# Reshaping a minibinder against a Zobellviridae coil-containing protein

A methionine, long, flexible and nonpolar, sits on a helix in the middle of this binding site, with charged residues nearby and a strand running alongside. The target is a coil-containing protein from unclassified Zobellviridae, possibly a single domain of it, and the binder is a helical protein of 74 residues.

Target sequence: MSTVYILNRTRLIGENLEMHTRSTQAVCTELDIAHREMMERVADEIGRLARKGAREIYTTPLASNGNGIVIHYDDDEGVPMECYYQISTRELISE

Starting binder: MTEEEKKAILDYLGYVFNAFSEERKKKALEFVDKNFPGNKDKLENVDNVKPEDAEKLLQAVKDFFDSLAEEARQ

Co-folded model of the target and the binder:
């Protein structure tokens, strides 16, 4: 049995949560590796959003333990948006 | 990088560093001082960092996290 750390991304569309997507970005064997993956992907997402015309981009903690971060921004039409990354822990079941 | 991207990245890196435990702050500053000479003060005071330095500072933080991940594998 071993512990894995799963980095997920959730993109929310406007104030209507019905139009959000969630996808797994990485599965890591060490928490520090998951933290690295999160940092790099948050930085990459900030860059993507800025190039697409997003404004007022900033980040806040999703949880106090450093395992989550929220990117806040206004899209190119001024609509407030969020994209967040979260690390969760799972146990791999093996014989 | 665009100018908006540079501004947002620097803001994010400031947040990341300030969210570190005191122990991790110490390690990060030592790492940057050793491996990115002349850039330690930039990490401590991101508000004064010129946009042209955003990519280098991001790389320094990425490399710091790589060093932590390597220690975790050992």
């Amino acid at each position: 049995m071993s512990t894995v750390y799963i980095l997920n991304r959730t993109r929310l569309i406007g104030e209507n949560l019905e139009m959000h997507t969630r996808s797994t970005q990485a599965v890591c064997t060490e928490l520090d590796i998951a933290h690295r993956e999160m940092m790099e992907r948050v930085a990459d997402e900030i860059g993507r959003l800025a190039r697409k015309g997003a404004r007022e981009i900033y980040t806040t903690p999703l949880a106090s333990n450093g395992n989550g971060i929220v990117i806040h921004y206004d899209d190119d039409e001024g609509v407030p948006m969020e994209c967040y990354y979260q690390i969760s822990t799972r146990e791999l079941i093996s014989e | 990088m665009t100018e908006e991207e540079k501004k947002a990245i620097l803001d994010y890196l400031g947040y990341v560093f300030n969210a570190f435990s005191e122990e991790r702050k110490k390690k990060a500053l030592e790492f940057v001082d050793k491996n990115f000479p002349g850039n330690k003060d930039k990490l401590e005071n991101v508000d004064n960092v010129k946009p042209e330095d955003a990519e280098k500072l991001l790389q320094a933080v990425k490399d710091f996290f790589d060093s932590l991940a390597e220690e975790a594998r050992q």

All structures and binding changes here are computed, not measured, and reflect how a structure prediction model rates each variant's interface.

At the outset, binder helix 1 lies against target residues M39, V42, I57, T59, P61 and I69, while helix 4 follows the target from E30 to M39. Each variant makes one substitution in the baseline, the best binder so far.

## 1. F65->R

F65->R, in binder helix 4, is predicted to be strongly deleterious. The phenylalanine rests against target H35, R36 and M39, but with arginine the model cannot place the binder reliably. A long, positive side chain beside target R36 plausibly causes repulsion.

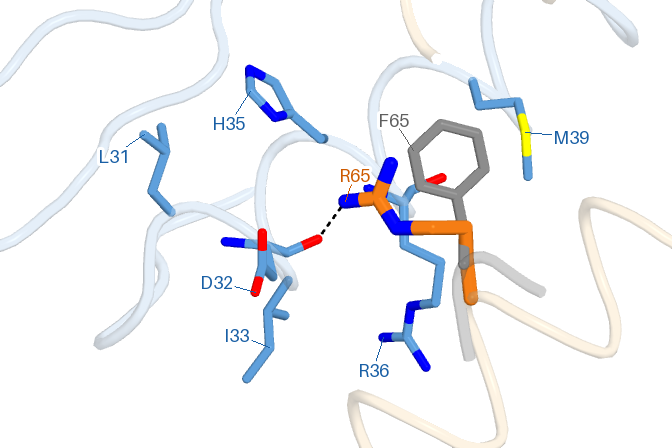
F65->R near target H35, R36 and M39, with the old side chain gray, the new one orange and target residues blue. Here and below, any dashes link polar atoms that lie close in one sampled model; only those that persist from model to model count as bonds in the text.

## 2. E5->R

With E5->R in helix 1, predicted affinity falls sharply. The glutamate only grazes target G47 and A50, yet the variant has no dependable binding arrangement. Those light contacts explain little, though reversing the charge near target R51 may be unfavorable.

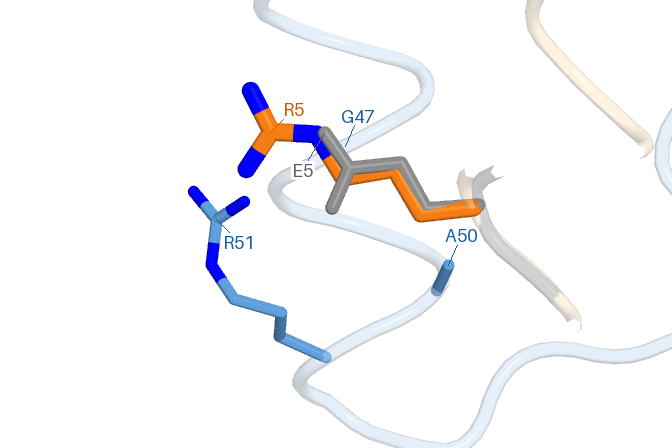
E5->R laid onto the earlier pose, near target G47, A50 and R51.

## 3. Y12->G

Y12->G is predicted to be neutral. This helix 1 tyrosine covers target M39, V42, T59 and I69, whereas glycine only brushes M39, T59 and I69. The binder shifts, bringing its A8 against target Y58 and into a backbone hydrogen bond with T59, and its E4 near the like-charged target E56. The new A8 contacts may offset the missing ring. The baseline keeps Y12.

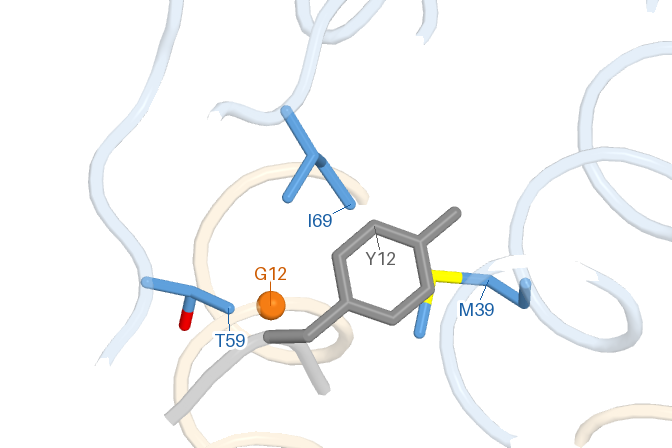
Y12->G near target M39, T59 and I69, with the old binder laid onto the new pose.

## 4. Y12->E

Y12->E is predicted to diminish binding severely, and no trustworthy complex emerges. Since glycine is tolerated, losing the ring is an insufficient explanation. More likely, a carboxylate is costly to bury among target M39, V42 and I69, which cannot replace the water it gives up.

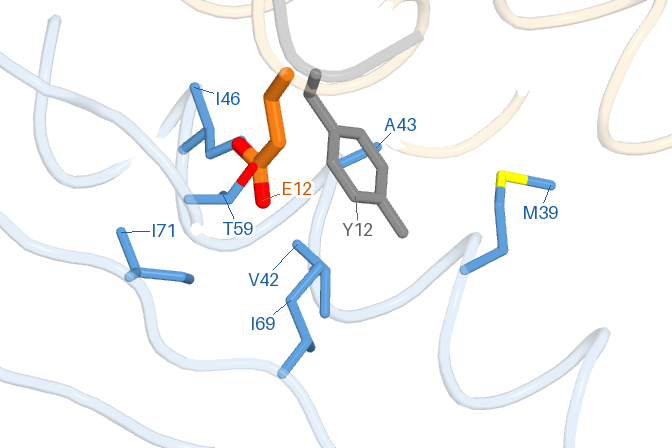
Y12->E laid onto the earlier pose, near target M39, V42, T59 and I69.

## 5. D11->N

D11->N, in helix 1, is predicted to boost binding greatly. Aspartate hardly reaches target T59, while asparagine hydrogen bonds to both its side chain and its backbone. Binder Y15 also settles against T59. Asparagine keeps aspartate's size but drops the charge and adds a hydrogen bond donor, which probably suits this exposed strand. The variant becomes the baseline.

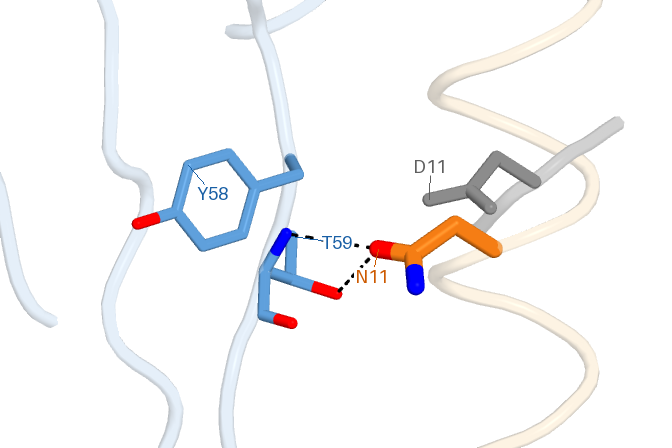
D11->N beside target Y58 and T59.

## 6. N11->M

Predicted affinity falls with N11->M. Methionine leans on target Y58 but gives up the hydrogen bonds to T59. Polar pairing with the strand appears to be worth more here than nonpolar contact, so N11 stays.

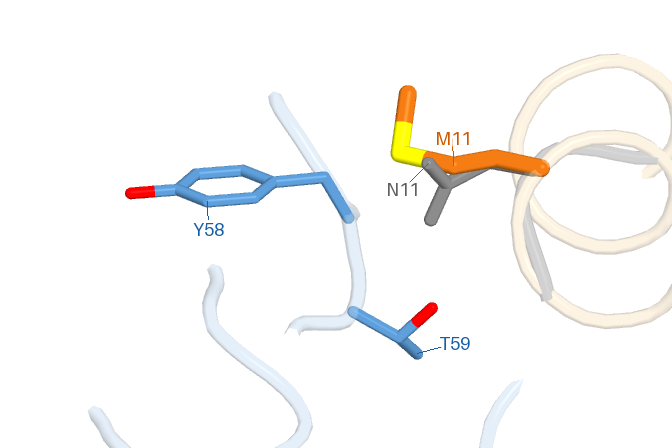
N11->M beside target Y58 and T59.

## 7. K62->N

K62->N, in helix 4, is predicted to be highly deleterious. Lysine lies against target M39, but the variant docks differently, with N62 touching target Y58 and hydrogen bonding to T59 and its backbone. These bonds resemble those N11 makes in the baseline, a reminder that attractive local contacts cannot vouch for a whole pose.

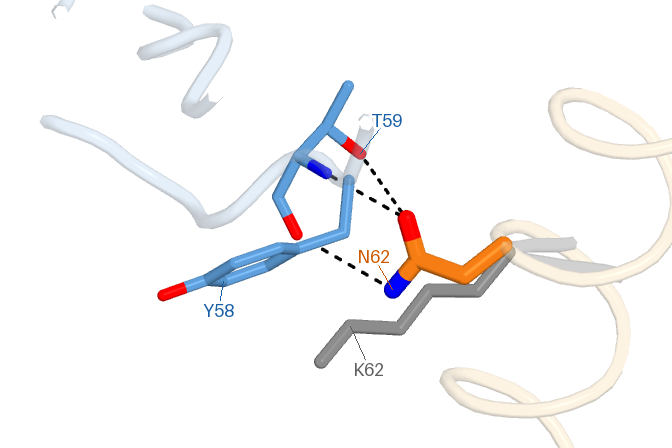
K62->N near target Y58 and T59, with the old binder laid onto the new pose.

## 8. L68->H

L68->H, toward the end of helix 4, is predicted to diminish binding. Both side chains contact target D32, and binder Y15 gains a contact with target I69, so the contacts do not account for the decline. The baseline retains leucine.

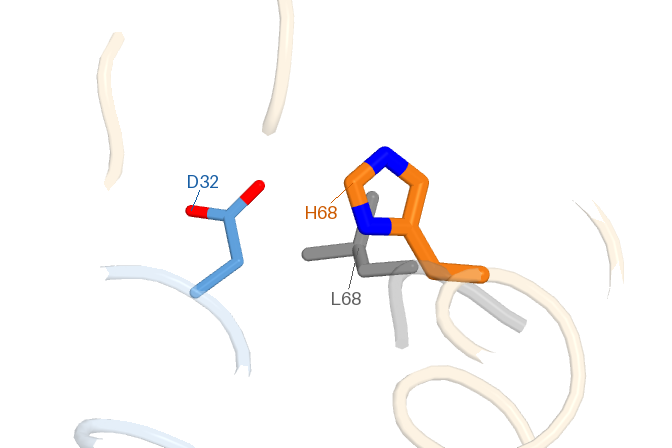
L68->H beside target D32.

## 9. E5->D

Predicted affinity drops steeply with E5->D. In the current baseline, the glutamate sits against target G47; the shorter aspartate only skims I46, G47 and A50. Binder E4 loses its packing with target I57, and Y15 with target T59, although binder K62 gains contact with target E40. The charge is unchanged, so glutamate's reach or its greater preference for helices may matter too.

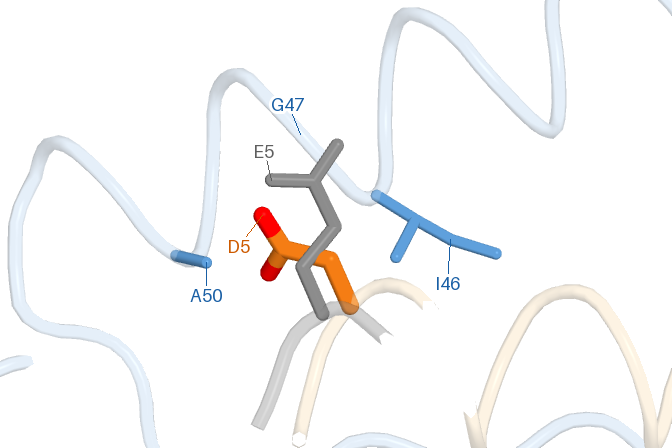
E5->D near target I46, G47 and A50.

## 10. A8->L

A8->L, in helix 1, is predicted to be very deleterious. Like alanine, leucine touches target I46 and I57, but binder E4 loses its contact with I57 and its hydrogen bonds to the E56 and I57 backbone. A new salt bridge from binder E5 to target R51, and Y15 contacts with target G68 and I69, do not compensate. The larger side chain probably wedges the helix away from its close fit.

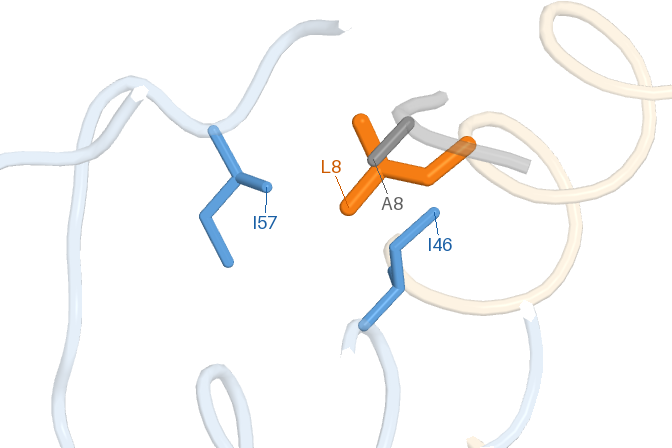
A8->L against target I46 and I57.

## 11. K62->L

K62->L is predicted to diminish binding drastically. Leucine might seem a natural partner for target M39, which the lysine touches, yet the model finds no convincing placement for the variant. Lysine may be valuable because it pairs a nonpolar stem with a positive tip near target E40.

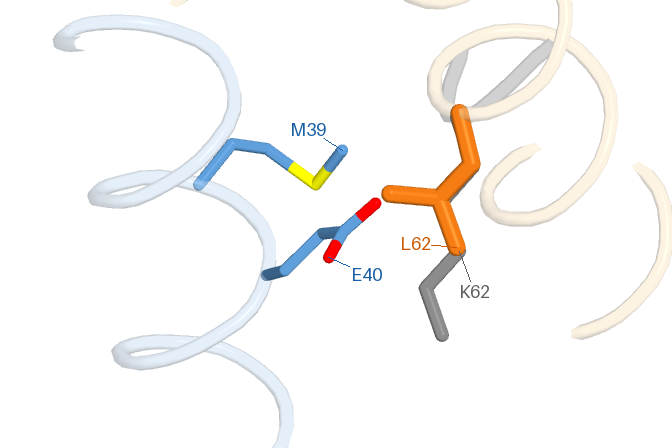
K62->L laid onto the earlier pose, near target M39 and E40.

## 12. I9->Y

With I9->Y in helix 1, predicted affinity falls. Isoleucine nestles against target A43 and I46, whereas the variant adopts another pose in which tyrosine has no consistent target contact. The ring is probably too large for the space between the helices, and I9 is kept.

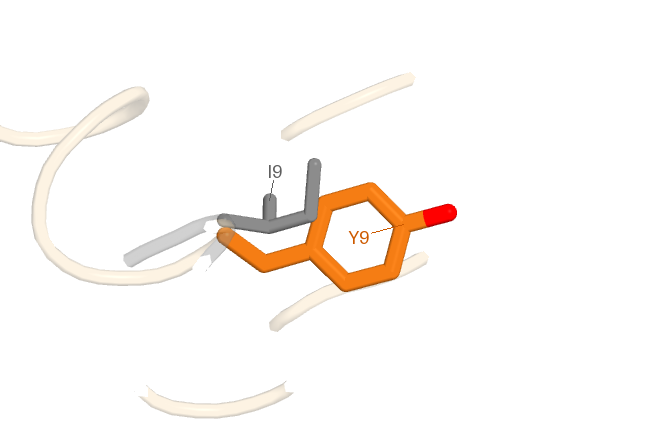
I9->Y with the old binder laid onto the new pose, where no target residue is close enough to be drawn.

## 13. K62->Y

K62->Y is predicted to be severely deleterious. The lysine's contact with target M39 gives way to a complex too uncertain to interpret. Asparagine, leucine and tyrosine differ widely but all lack a positive charge, supporting the inference that this position needs one near target E40 and D44.

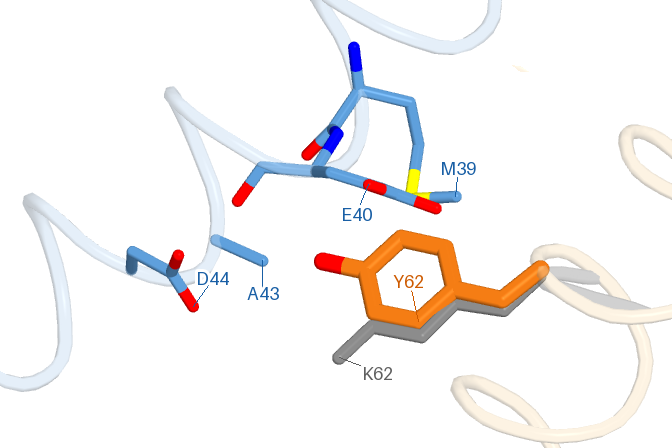
K62->Y laid onto the earlier pose, near target M39, E40, A43 and D44.

## 14. Y15->N

Predicted affinity rises with Y15->N. Tyrosine lies across target T59, T60 and P61, while asparagine hydrogen bonds to the side chain and backbone of T59. Binder A8 loses contact with target I46. Position 15 is one turn along helix 1 from N11, so both amides face the same strand, which again seems to favor polar pairing over bulk. This variant is the new baseline.

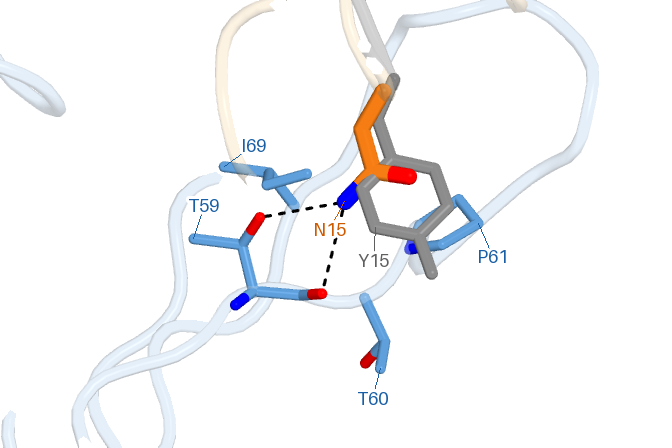
Y15->N near target T59, T60, P61 and I69.

## 15. Y12->I

Y12->I is predicted to diminish binding sharply. The tyrosine now spans target M39, V42, I46, T59 and I69, and with isoleucine the binder's position becomes uncertain. Nonpolar character alone is evidently not enough. A side chain branched close to the backbone may fit poorly and obstruct the shift that glycine allows, although glycine was tested on an earlier baseline.

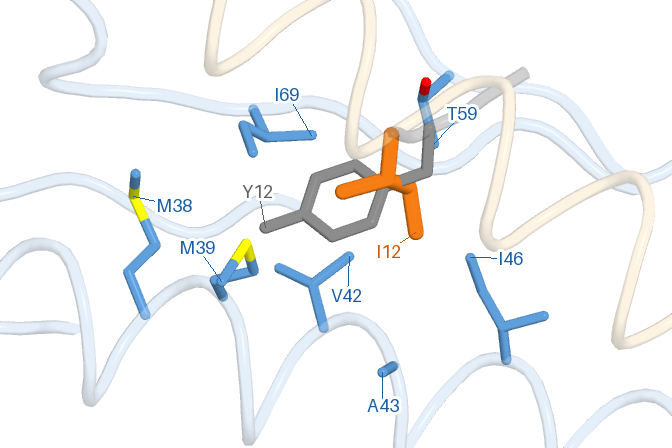
Y12->I laid onto the earlier pose, near target M39, V42, I46, T59 and I69.

## 16. L58->N

L58->N, in helix 4, leaves predicted affinity essentially unchanged. Leucine contacts target A43, asparagine makes only glancing contact with M39 and A43, and binder V61 comes to rest on M39. Either the leucine contributes little or V61 makes up the difference. L58 remains in the baseline.

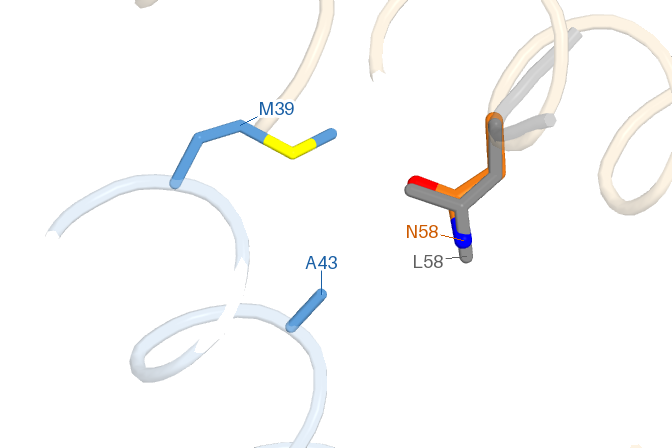
L58->N near target M39 and A43.

## 17. E4->R

E4->R, early in helix 1, is predicted to be deleterious. Both residues lie along target R55 and I57, but arginine trades hydrogen bonds to the E56 and I57 backbone for bonding to the A54 backbone. Elsewhere, binder K62 gains a salt bridge with target E40, while binder Y12, R24 and L58 lose contacts with target I46, H35 and A43, respectively. Placing a positive charge beside target R55 is a plausible cause of the decline.

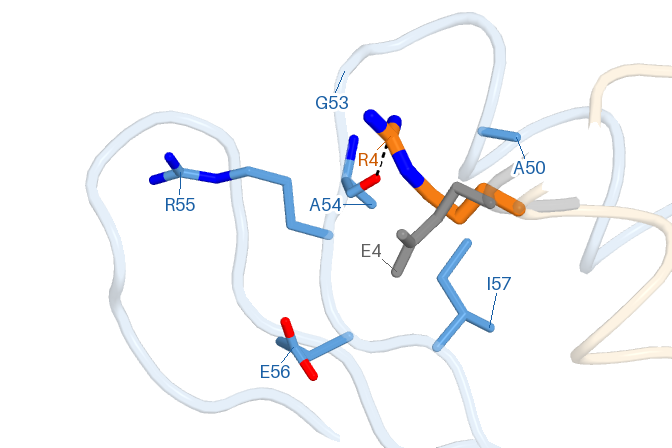
E4->R near target A54, R55, E56 and I57.

## 18. E4->I

E4->I is predicted to be neutral. Isoleucine keeps the contact with target I57 but loses the backbone hydrogen bonds and the contact with R55. Among other adjustments, binder E5 and A8 meet target I46 as Y12 leaves it. The hydrogen bonds thus seem replaceable, which fits the idea that arginine's drawback is its charge. The baseline keeps E4.

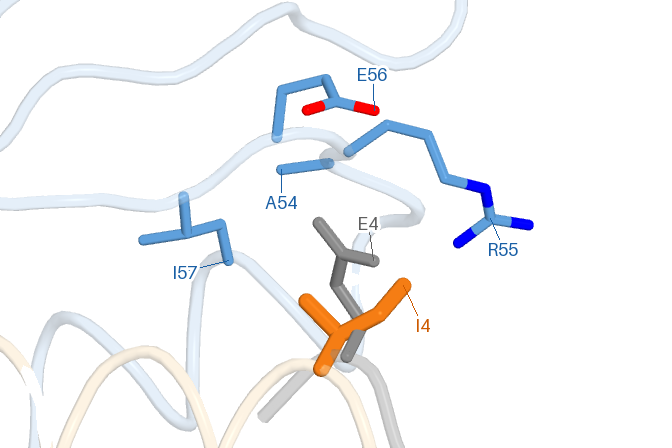
E4->I near target R55, E56 and I57.

## 19. F65->N

F65->N is predicted to be beneficial. Asparagine only lightly touches target H35, R36 and M39, where the ring sat snugly. Meanwhile, binder V16 and V61 gain contact with M39, and E4 forms a salt bridge with target R55. A small, uncharged residue may let the binder settle around the methionine without the repulsion suspected for arginine. The substitution is carried forward.

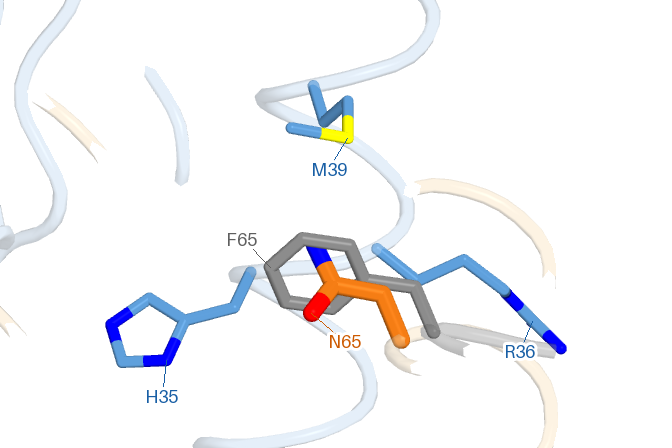
F65->N near target H35, R36 and M39.

## What this target wants from a binder

The best design carries D11->N + Y15->N + F65->N. Its interface is modelled with confidence, and its predicted binding is far stronger than that of the starting binder.

Final binder: MTEEEKKAILNYLGNVFNAFSEERKKKALEFVDKNFPGNKDKLENVDNVKPEDAEKLLQAVKDFNDSLAEEARQ

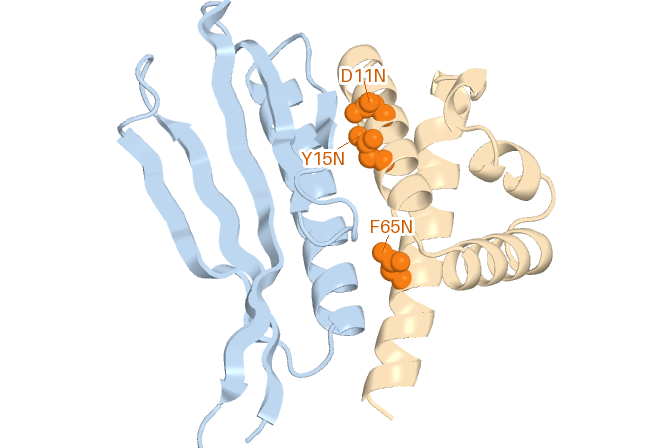
The final complex, with the target pale blue, the binder pale orange and side chains that differ from the start shown as orange spheres.

The predictions favor small, neutral amides at binder positions 11 and 15, hydrogen bonding to target T59 and its backbone. Beside these, they favor a closely fitted nonpolar patch: a small A8 against target I57, I9 against A43 and I46, and Y12 across M39, V42, I46 and I69. Binder V16, V61 and K62 also surround M39, and asparagine is preferred to phenylalanine at nearby position 65.

Around that patch, the favored choices are lysine at 62, which ends up in a salt bridge with target E40, glutamate at 5 against target G47, and leucine at 68 beside target D32, which also pairs with binder R24. Positions 4 and 58 are more forgiving, accepting isoleucine and asparagine, respectively.

The predictions argue against arginine at 4, 5 or 65, each near a target arginine, and against extra bulk at 8 or 9. They also disfavor shortening E5, removing the charge at 62, and placing glutamate or isoleucine at 12.